Interviewer: The target is a flavodoxin-like domain-containing protein.

Target sequence: MKTLVVFYSRSGNTKKIAEDISNKMKCDIEEIIDTKSRKGIIGWLRSGSDARARRLTEIQKVKYDPNKYDLIVIGTPVWAGLMAPAVRTYINQNKNNFKNVAFFCTCGNSPGDIKTFADMEDYIGITPLSKLSITTKELKTNYEDKIKSFIKGLK

Starting minibinder: QRFFNFDDDDDDDDDDDDELILEELEEILSRYFNEEQAEEFYEYVSNDDEEASYSAGDFDIDLESLADVSRENLDDLLYEIFDAVYDILYKRR

In silico complex, binder last:
């Protein structure tokens, strides 16, 4: 399957996982850029509040057309048990252009990842082929087996 | 707000709201934390170079002063904060 990895990352956690997936699958990758500042304590507070309220945001124009891919792998940090506003905006802008999807997230704990995947599936309207959740602790130790299992699930 | 921008009425004009948000945050934290605990919370969430999480799990292991707040109470705190921020940004206008 021709695959695109698309992700949003505030602090680089989700980016690290997205890059590892794209390198292992040898596929295209794109970062979603939120044009609203998410830095500092105000950025942190606005980000959590916006995600909890399921708000959209403004994102930079994307370079890759998801309609040209068989599989879109969508990555988000878990914010208040939900997807980040930038990811919600990306899905909203491309609702009719997805064939197959898979999800990944970075989170502090479960069940935040479970709730986020349900939010994404409900919003996109497509059952994902595979789901991957990487915790903050796993980022600091080892997540290779989880990525391998995730990629195996795409087949 | 000292740097007003009237692009639309949605969620522009963030600078006036920033002062209200910080005042509300201080009030909410004072109900859960003493001054030492509140300062550690501010430091933790302000650290852009560390990948601060929006889950309560990240607050239970860093410092002893936060250890007496249960994970359920930390979730309640975070939801109270985010709801108050939402009200300031979107319902007071």
């Amino acid at each position: 399957m021709k695959t695109l990895v698309v992700f949003y990352s505030r602090s680089g956690n989700t980016k690290k996982i997205a890059e590892d997936i794209s390198n292992k699958m040898k596929c295209d990758i794109e970062e979603i850029i939120d044009t609203k500042s998410r830095k500092g304590i105000i950025g942190w507070l606005r980000s959590g509040s916006d995600a909890r309220a399921r708000r959209l945001t403004e994102i930079q124009k994307v370079k890759y057309d998801p309609n040209k891919y068989d599989l879109i792998v969508i990555g988000t940090p878990v914010w208040a048990g939900l997807m980040a506003p930038a990811v919600r905006t990306y899905i909203n802008q491309n609702k009719n252009n997805f064939k197959n999807v898979a999800f990944f997230c970075t989170c502090g704990n479960s069940p935040g990842d479970i709730k986020t995947f349900a939010d994404m599936e409900d919003y996109i309207g497509i059952t994902p082929l595979s789901k991957l959740s990487i915790t903050t602790k796993e980022l600091k130790t080892n997540y290779e087996d989880k990525i391998k299992s995730f990629i195996k699930g795409l087949k | 707000q000292r740097f007003f921008n009237f692009d639309d009425d949605d969620d522009d004009d963030d600078d006036d709201d920033d002062e209200l948000i910080l005042e509300e945050l201080e009030e909410i934290l004072s109900r859960y934390f003493n001054e030492e605990q509140a300062e550690e919370f501010y430091e933790y969430v302000s650290n852009d170079d560390e990948e601060a999480s929006y889950s309560a799990g990240d607050f239970d292991i860093d410092l002893e002063s936060l250890a007496d707040v249960s994970r359920e109470n930390l979730d309640d705190l975070l939801y109270e904060i985010f709801d108050a921020v939402y009200d300031i940004l979107y319902k007071r206008r």

Designer: Every structure and binding effect here comes from prediction rather than laboratory measurement.

Interviewer: The first trial makes three binder substitutions: D11→N, Y42→H and D83→N. Loop residue D11 has no steady contact, Y42 in helix 3 rests on target I41, and D83 in helix 4 forms a salt bridge with target R52. Would this variant be preferred over the starting design, our initial template?

Designer: No, the template is predicted to bind better. H42 still meets I41, but neutral N83 loses the bridge, and binder D48 loses its own to target R10. Weaker charge pairing may explain it.

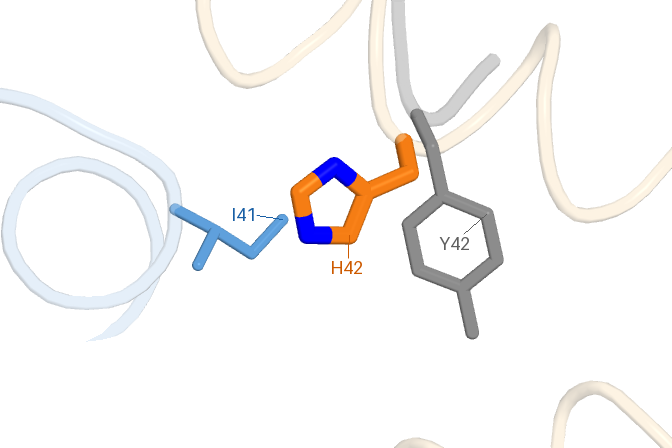
Y42→H beside target I41, with the old side chain gray, the new one orange and target residues blue. These views use one predicted model apiece and draw its polar contacts as dashes; only those that persist from model to model count as bonds in the text.

Interviewer: Next are F41→Y in helix 3 and the loop substitutions Y54→M and F59→W. F41 lies against target W44, and F59 grazes it. Y54 contacts target W44, S47, G48 and W79, hydrogen bonding to W44's backbone. Is this an improvement?

Designer: No, it's a predicted step backward. Y41 loses W44, while W59 still only grazes it. M54 keeps its neighbors but has no hydroxyl for the hydrogen bond. The fit around W44 probably suffers.

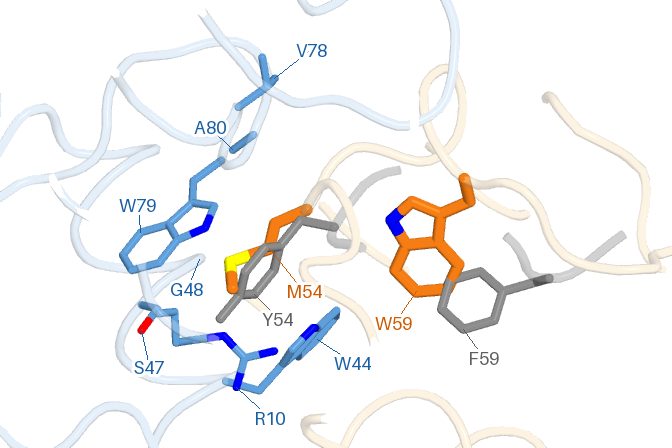
Y54→M and F59→W near target W44, S47, G48 and W79.

Interviewer: Now F59→W returns with L22→V and E51→R. L22 in helix 2 contacts target I42, and loop residue E51 meets target S11 and N13. Does this hurt binding?

Designer: Yes, in the prediction. W59 now settles against W44, but the shorter V22 loses I42, and R51 only brushes target T136 and K140. Those losses may outweigh the gain.

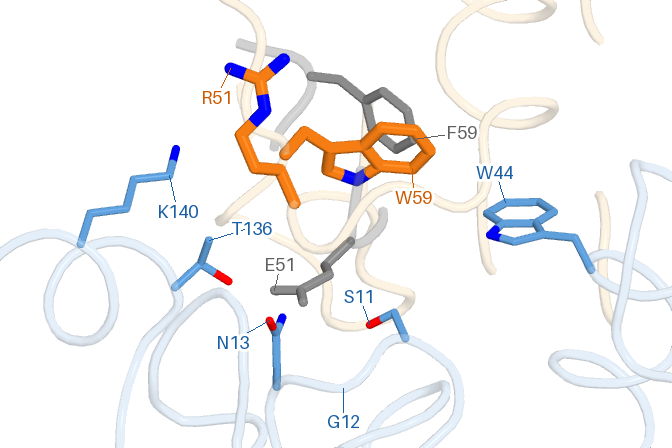
E51→R and F59→W with target S11, N13, W44 and K140.

Interviewer: Consider I21→M, S46→A and S55→G. I21 in helix 2 touches target I42, S46 in helix 3 skims target I41, and loop residue S55 has no steady partner. Harmful or helpful?

Designer: Helpful, by prediction, so this becomes the template. M21 reaches both I42 and target R46, A46 has no steady contact, and G55 brushes target A80. Methionine's flexible reach may help, though its contribution isn't isolated.

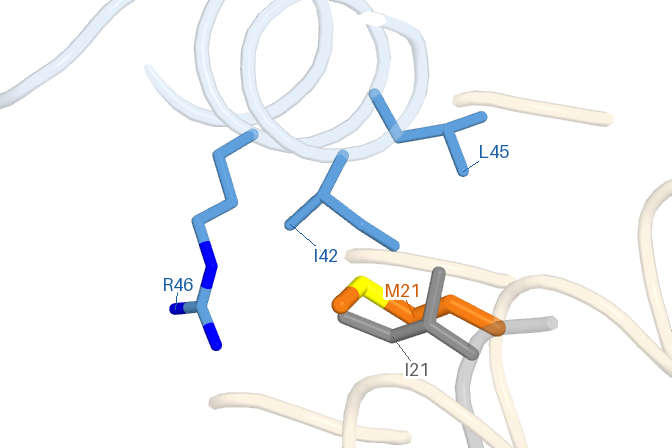
I21→M beside target I42, L45 and R46.

Interviewer: Take D18→Y, D83→Y and L89→W. D18 in helix 2 touches target I42 and pairs with target R46. In helix 4, D83 pairs with target R52 and L89 leans on R46. Is affinity left intact?

Designer: No, predicted affinity drops sharply, and the binder has no reliable placement. Replacing both arginines' acidic partners while adding three bulky rings plausibly spoils both charge and shape matching.

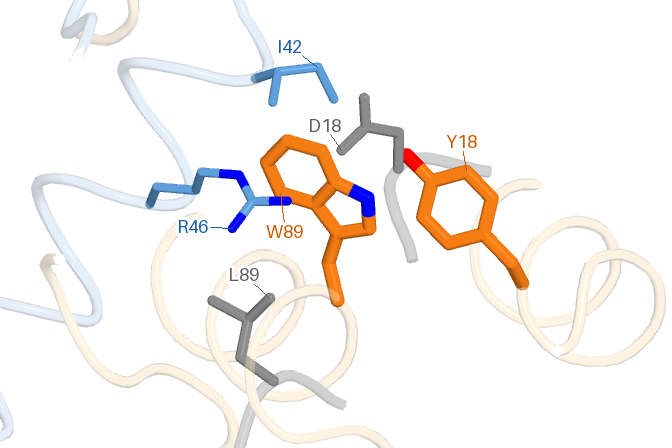
L89→W and D18→Y overlaid on the template's pose near target I42 and R46.

Interviewer: Assess whether V45→A, E51→D and D60→E damage binding. V45 in helix 3 contacts target I41 and W44. In the loop, E51 skims target R10, S11 and T136, while D60 pairs with target K140.

Designer: They don't; predicted binding is stable, and the template stays. A45 keeps both contacts, D51 meets target N13, and E60 loses the salt bridge. These conservative changes seem tolerated together.

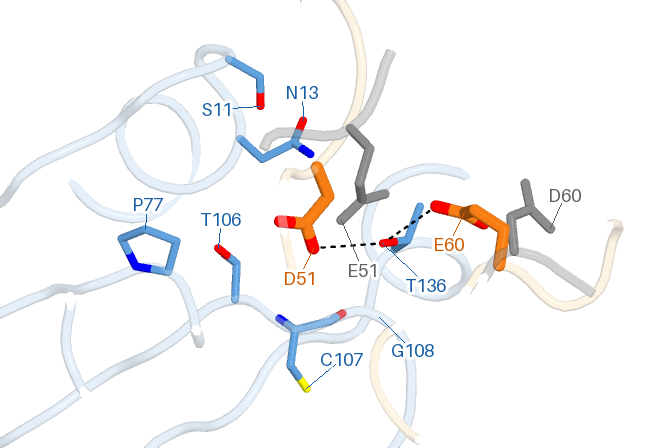
E51→D and D60→E with target S11, N13 and T136.

Interviewer: In helix 2 we have D14→T, D17→H and L25→N. Both aspartates graze target R46, and L25 sits against target I41 and L45. Would this variant be preferred?

Designer: No, the template is expected to bind far better, and the variant's position is uncertain. Polar asparagine probably suits that hydrophobic patch poorly, and removing acids near R46 may add to the cost.

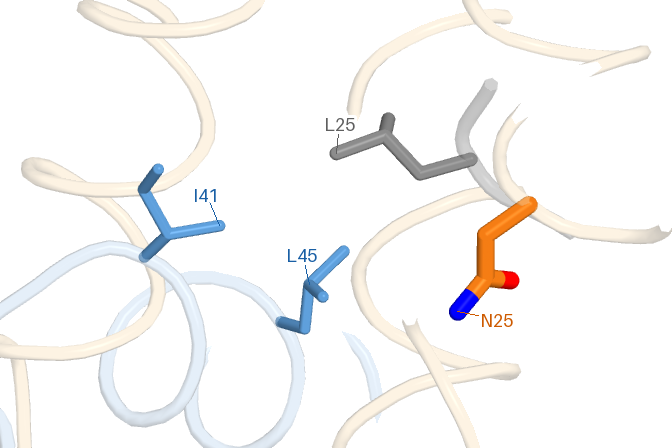
L25→N overlaid on the template's pose beside target I41 and L45.

Interviewer: What about M21→I, Y42→N and F82→L? M21 touches target I42 and R46, and Y42 touches target I41. F82 in helix 4 covers target W44, G48, S49 and A80. An improvement?

Designer: No, a large computed step backward. I21 keeps only I42, and N42 loses I41. L82 contacts target L45, G48, S49 and R52 but leaves W44, as does binder L78. Thinner coverage of that tryptophan is a plausible cause.

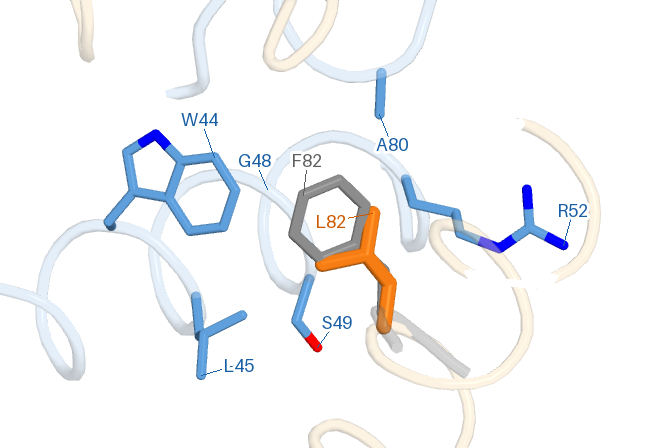
F82→L among target W44, L45, G48, S49 and R52.

Interviewer: Then come S53→Y and G57→Q in the loop, with I81→R in helix 4. S53 touches target C107, G57 skims target S110, and I81 grazes target W44 and L45. Does this hurt?

Designer: Yes, predicted binding falls greatly, with no dependable pose. Larger residues might crowd the loop, and arginine brings charge to a nonpolar patch.

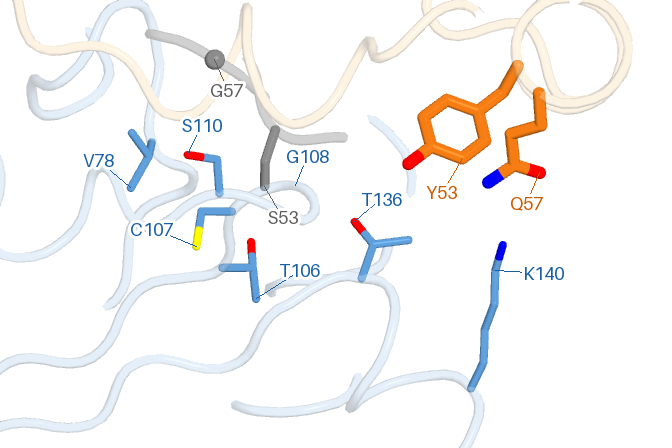
S53→Y and G57→Q overlaid on the template's pose near target C107 and S110.

Interviewer: Try A52→I, V85→W and Y90→Q. Loop residue A52 brushes target R10 and W79. In helix 4, V85 contacts target L45 and S49, and Y90 hydrogen bonds to target D50 and R55. Harmful or helpful?

Designer: Very harmful in the prediction, which leaves the pose unresolved. Isoleucine and tryptophan may be too large here, and glutamine lacks tyrosine's ring to rest against R55.

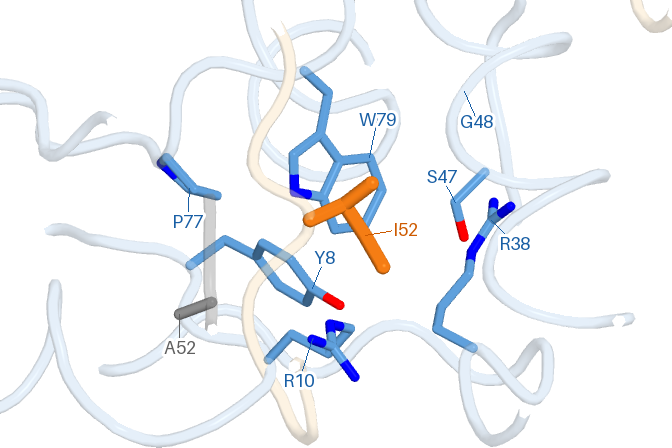
A52→I overlaid on the template's pose near target R10 and W79.

Interviewer: L25→N reappears with F82→M and Y90→F. L25 contacts target I41 and L45, F82 covers target W44 and nearby residues, and Y90 bonds to target D50 and R55. Is affinity intact?

Designer: No, computed affinity drops steeply, again without a trustworthy pose. L25→N is a recurring suspect, but losing F82's ring or Y90's hydroxyl could also matter.

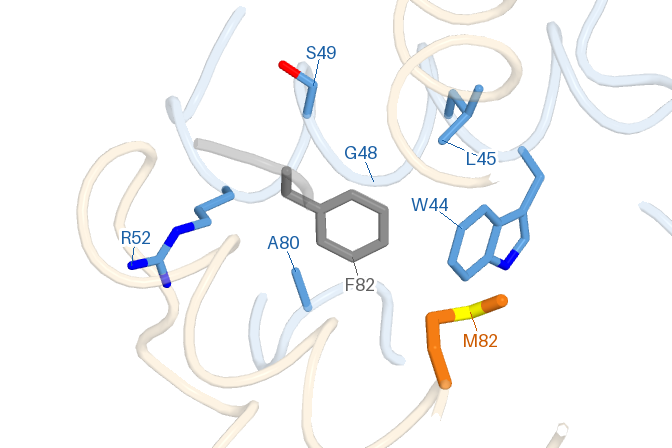
F82→M overlaid on the template's pose near target W44, G48 and S49.

Interviewer: Assess whether V45→I, A56→G and V85→T damage binding. V45 contacts target I41 and W44, loop residue A56 skims target S110, and V85 meets target L45 and S49.

Designer: They don't; predicted binding improves, making this the template. I45 and T85 keep those partners, G56 brushes target A80 and G81, and binder S53 gains a backbone hydrogen bond to W44. Isoleucine may fill the space better, or glycine may let the loop settle.

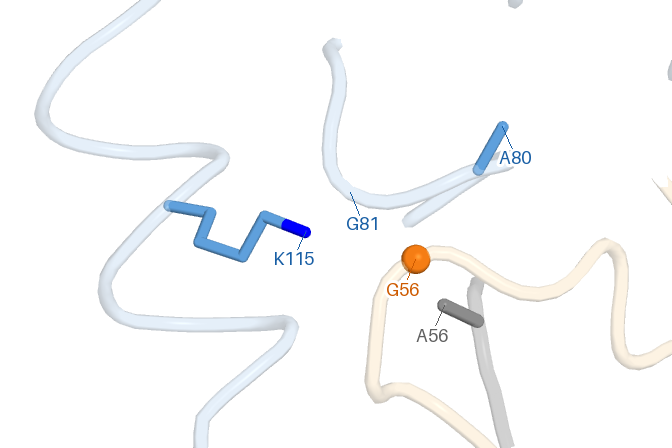
A56→G near target A80, G81 and K115.

Interviewer: Next, N47→G and E51→P in the loop join Y86→I in helix 4. N47 grazes target R10, and E51 hydrogen bonds to target S11. Y86 touches target A53 and makes a backbone hydrogen bond to target S49. Would this be preferred?

Designer: No, the template is modelled to bind far better. The pose shifts, both hydrogen bonds disappear, and binder D48 loses its bridge to R10. P51 meets target N13, and I86 packs against S49, R52 and A53. Proline and glycine may reshape the loop unfavorably.

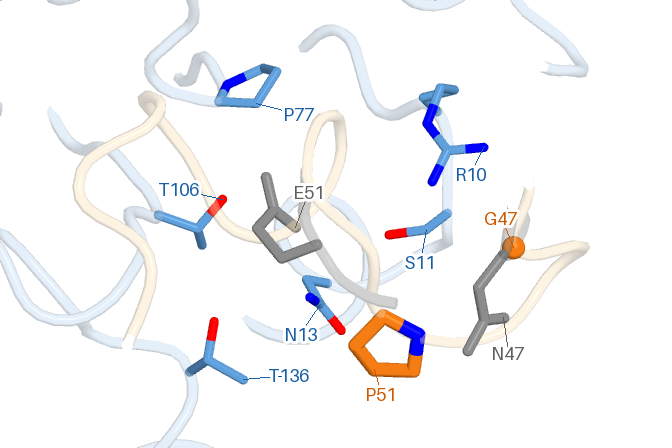
E51→P and N47→G near target R10, S11 and N13.

Interviewer: Now E51→P accompanies D18→E and Y54→G. E51 bonds to target S11, D18 meets target I42 and R46, and Y54 nestles among target W44, S47, G48, W79 and A80. An improvement?

Designer: No, a predicted step backward, with a shifted pose. E18 preserves its contacts, including the salt bridge, but P51 only skims S11 and G54 loses the pocket. Removing the ring probably costs the loop an anchor.

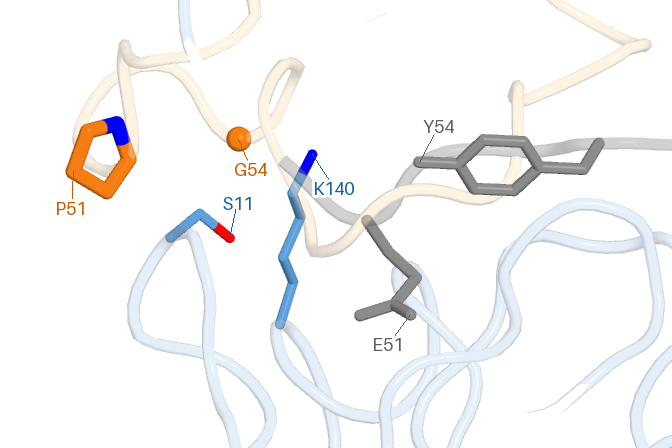
E51→P and Y54→G near target S11 and K140, with the old binder overlaid on the new pose.

Interviewer: Suppose Y54→G goes with D11→Y and Y86→I. Y54 fills that pocket, D11 has no steady contact, and Y86 meets target S49 and A53. Does this hurt?

Designer: Yes, it hurts predicted binding. Y11 finds no partner, I86 again trades its hydrogen bond for packing, and G54 loses the pocket as the binder shifts. That supports Y54's importance without isolating it.

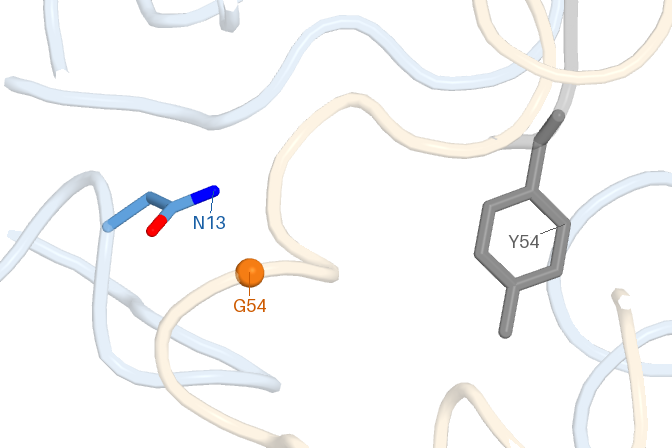
Y54→G near target N13, with the old binder overlaid on the new pose.

Interviewer: Consider F59→R in the loop, with R71→K and L89→E in helix 4. F59 makes a backbone hydrogen bond to target N109, R71 grazes N109, and L89 leans on target R46. Harmful or helpful?

Designer: Harmful, as modelled. E89 gains a salt bridge to R46, but R59 and K71 have no steady contacts, the pose moves, and binder S53 and I81 lose target W44. The new bridge apparently cannot compensate.

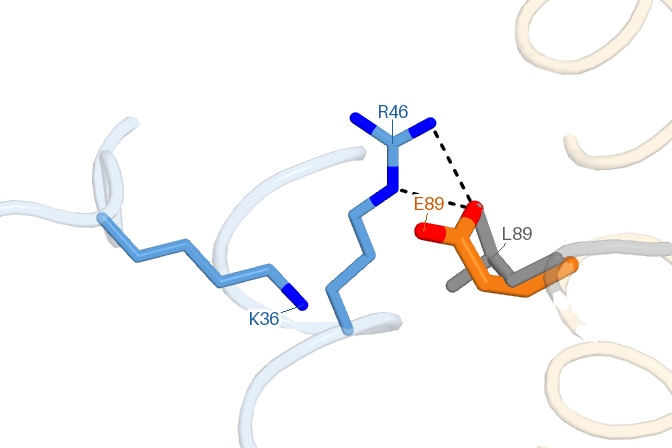
L89→E with target K36 and R46.

Interviewer: Take I45→W, D48→E and T85→S. I45 contacts target I41 and W44, and T85 meets target L45 and S49. Loop residue D48 pairs with target R10, touches K39 and bonds to G40's backbone. Is affinity intact?

Designer: No, predicted affinity drops and the pose shifts. W45 adds target G40, but S85 only skims its neighbors and E48 loses every steady contact. With the charge unchanged, aspartate's shorter length may matter, or W45 may displace the loop.

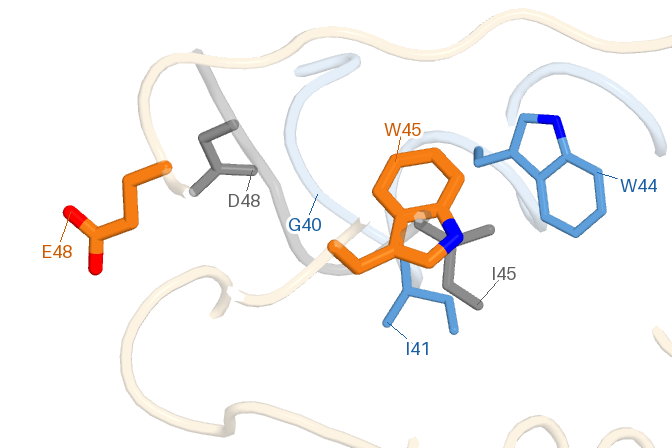
I45→W and D48→E near target G40, I41 and W44, with the old binder overlaid on the new pose.

Interviewer: Assess whether I45→V, G55→H and F82→S damage binding. I45 contacts target I41 and W44, G55 brushes target A80 and G81, and F82 covers target W44, G48 and S49.

Designer: They do; predicted binding suffers greatly. V45 keeps only W44, H55 rests on A80, and S82 hydrogen bonds to target R52 instead of covering W44. Polar bonds seem a poor replacement for that ring.

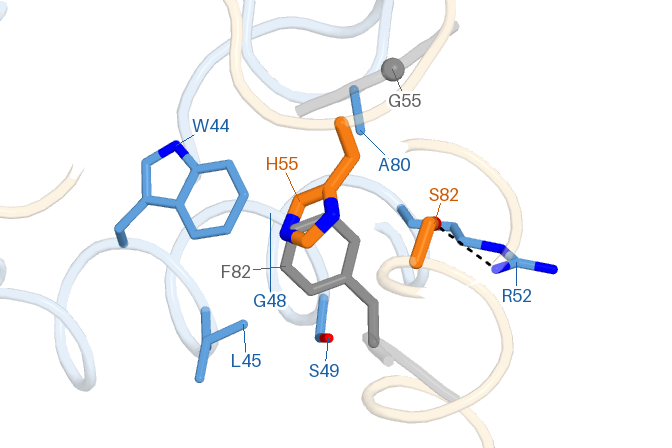
F82→S and G55→H among target W44, S49, R52 and A80.

Interviewer: Which design is best overall?

Designer: The template carrying I21→M, V45→I, S46→A, S55→G, A56→G and V85→T. It has a confidently modelled interface and is predicted to bind far better than the start.

Its sequence: QRFFNFDDDDDDDDDDDDELMLEELEEILSRYFNEEQAEEFYEYIANDDEEASYGGGDFDIDLESLADVSRENLDDLLYEIFDATYDILYKRR

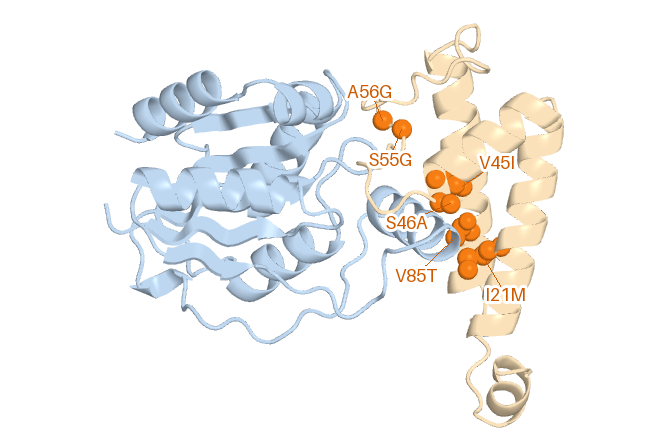
The final complex, with the target pale blue, the binder pale orange and side chains that differ from the start as orange spheres.

Interviewer: What does this target want from a binder?

Designer: The predictions favor hydrophobic coverage of target I41, I42, W44 and L45, supplied by binder M21, L22, L25, F41, I45, L78, I81 and F82. They favor rings at binder 54 and 82, modest size at 85, and tyrosines at 86 and 90. Around that patch, binder acids D18, D48 and D83 pair with target R46, R10 and R52, and the loop appears to suit small residues at 52, 53 and 55 through 57.

Since substitutions come in groups, these preferences are inferences. The predictions argue against polar residues at binder 25 or 82, proline at 51, bulk in tight spots, and gaining a new contact at the expense of the packing around target W44.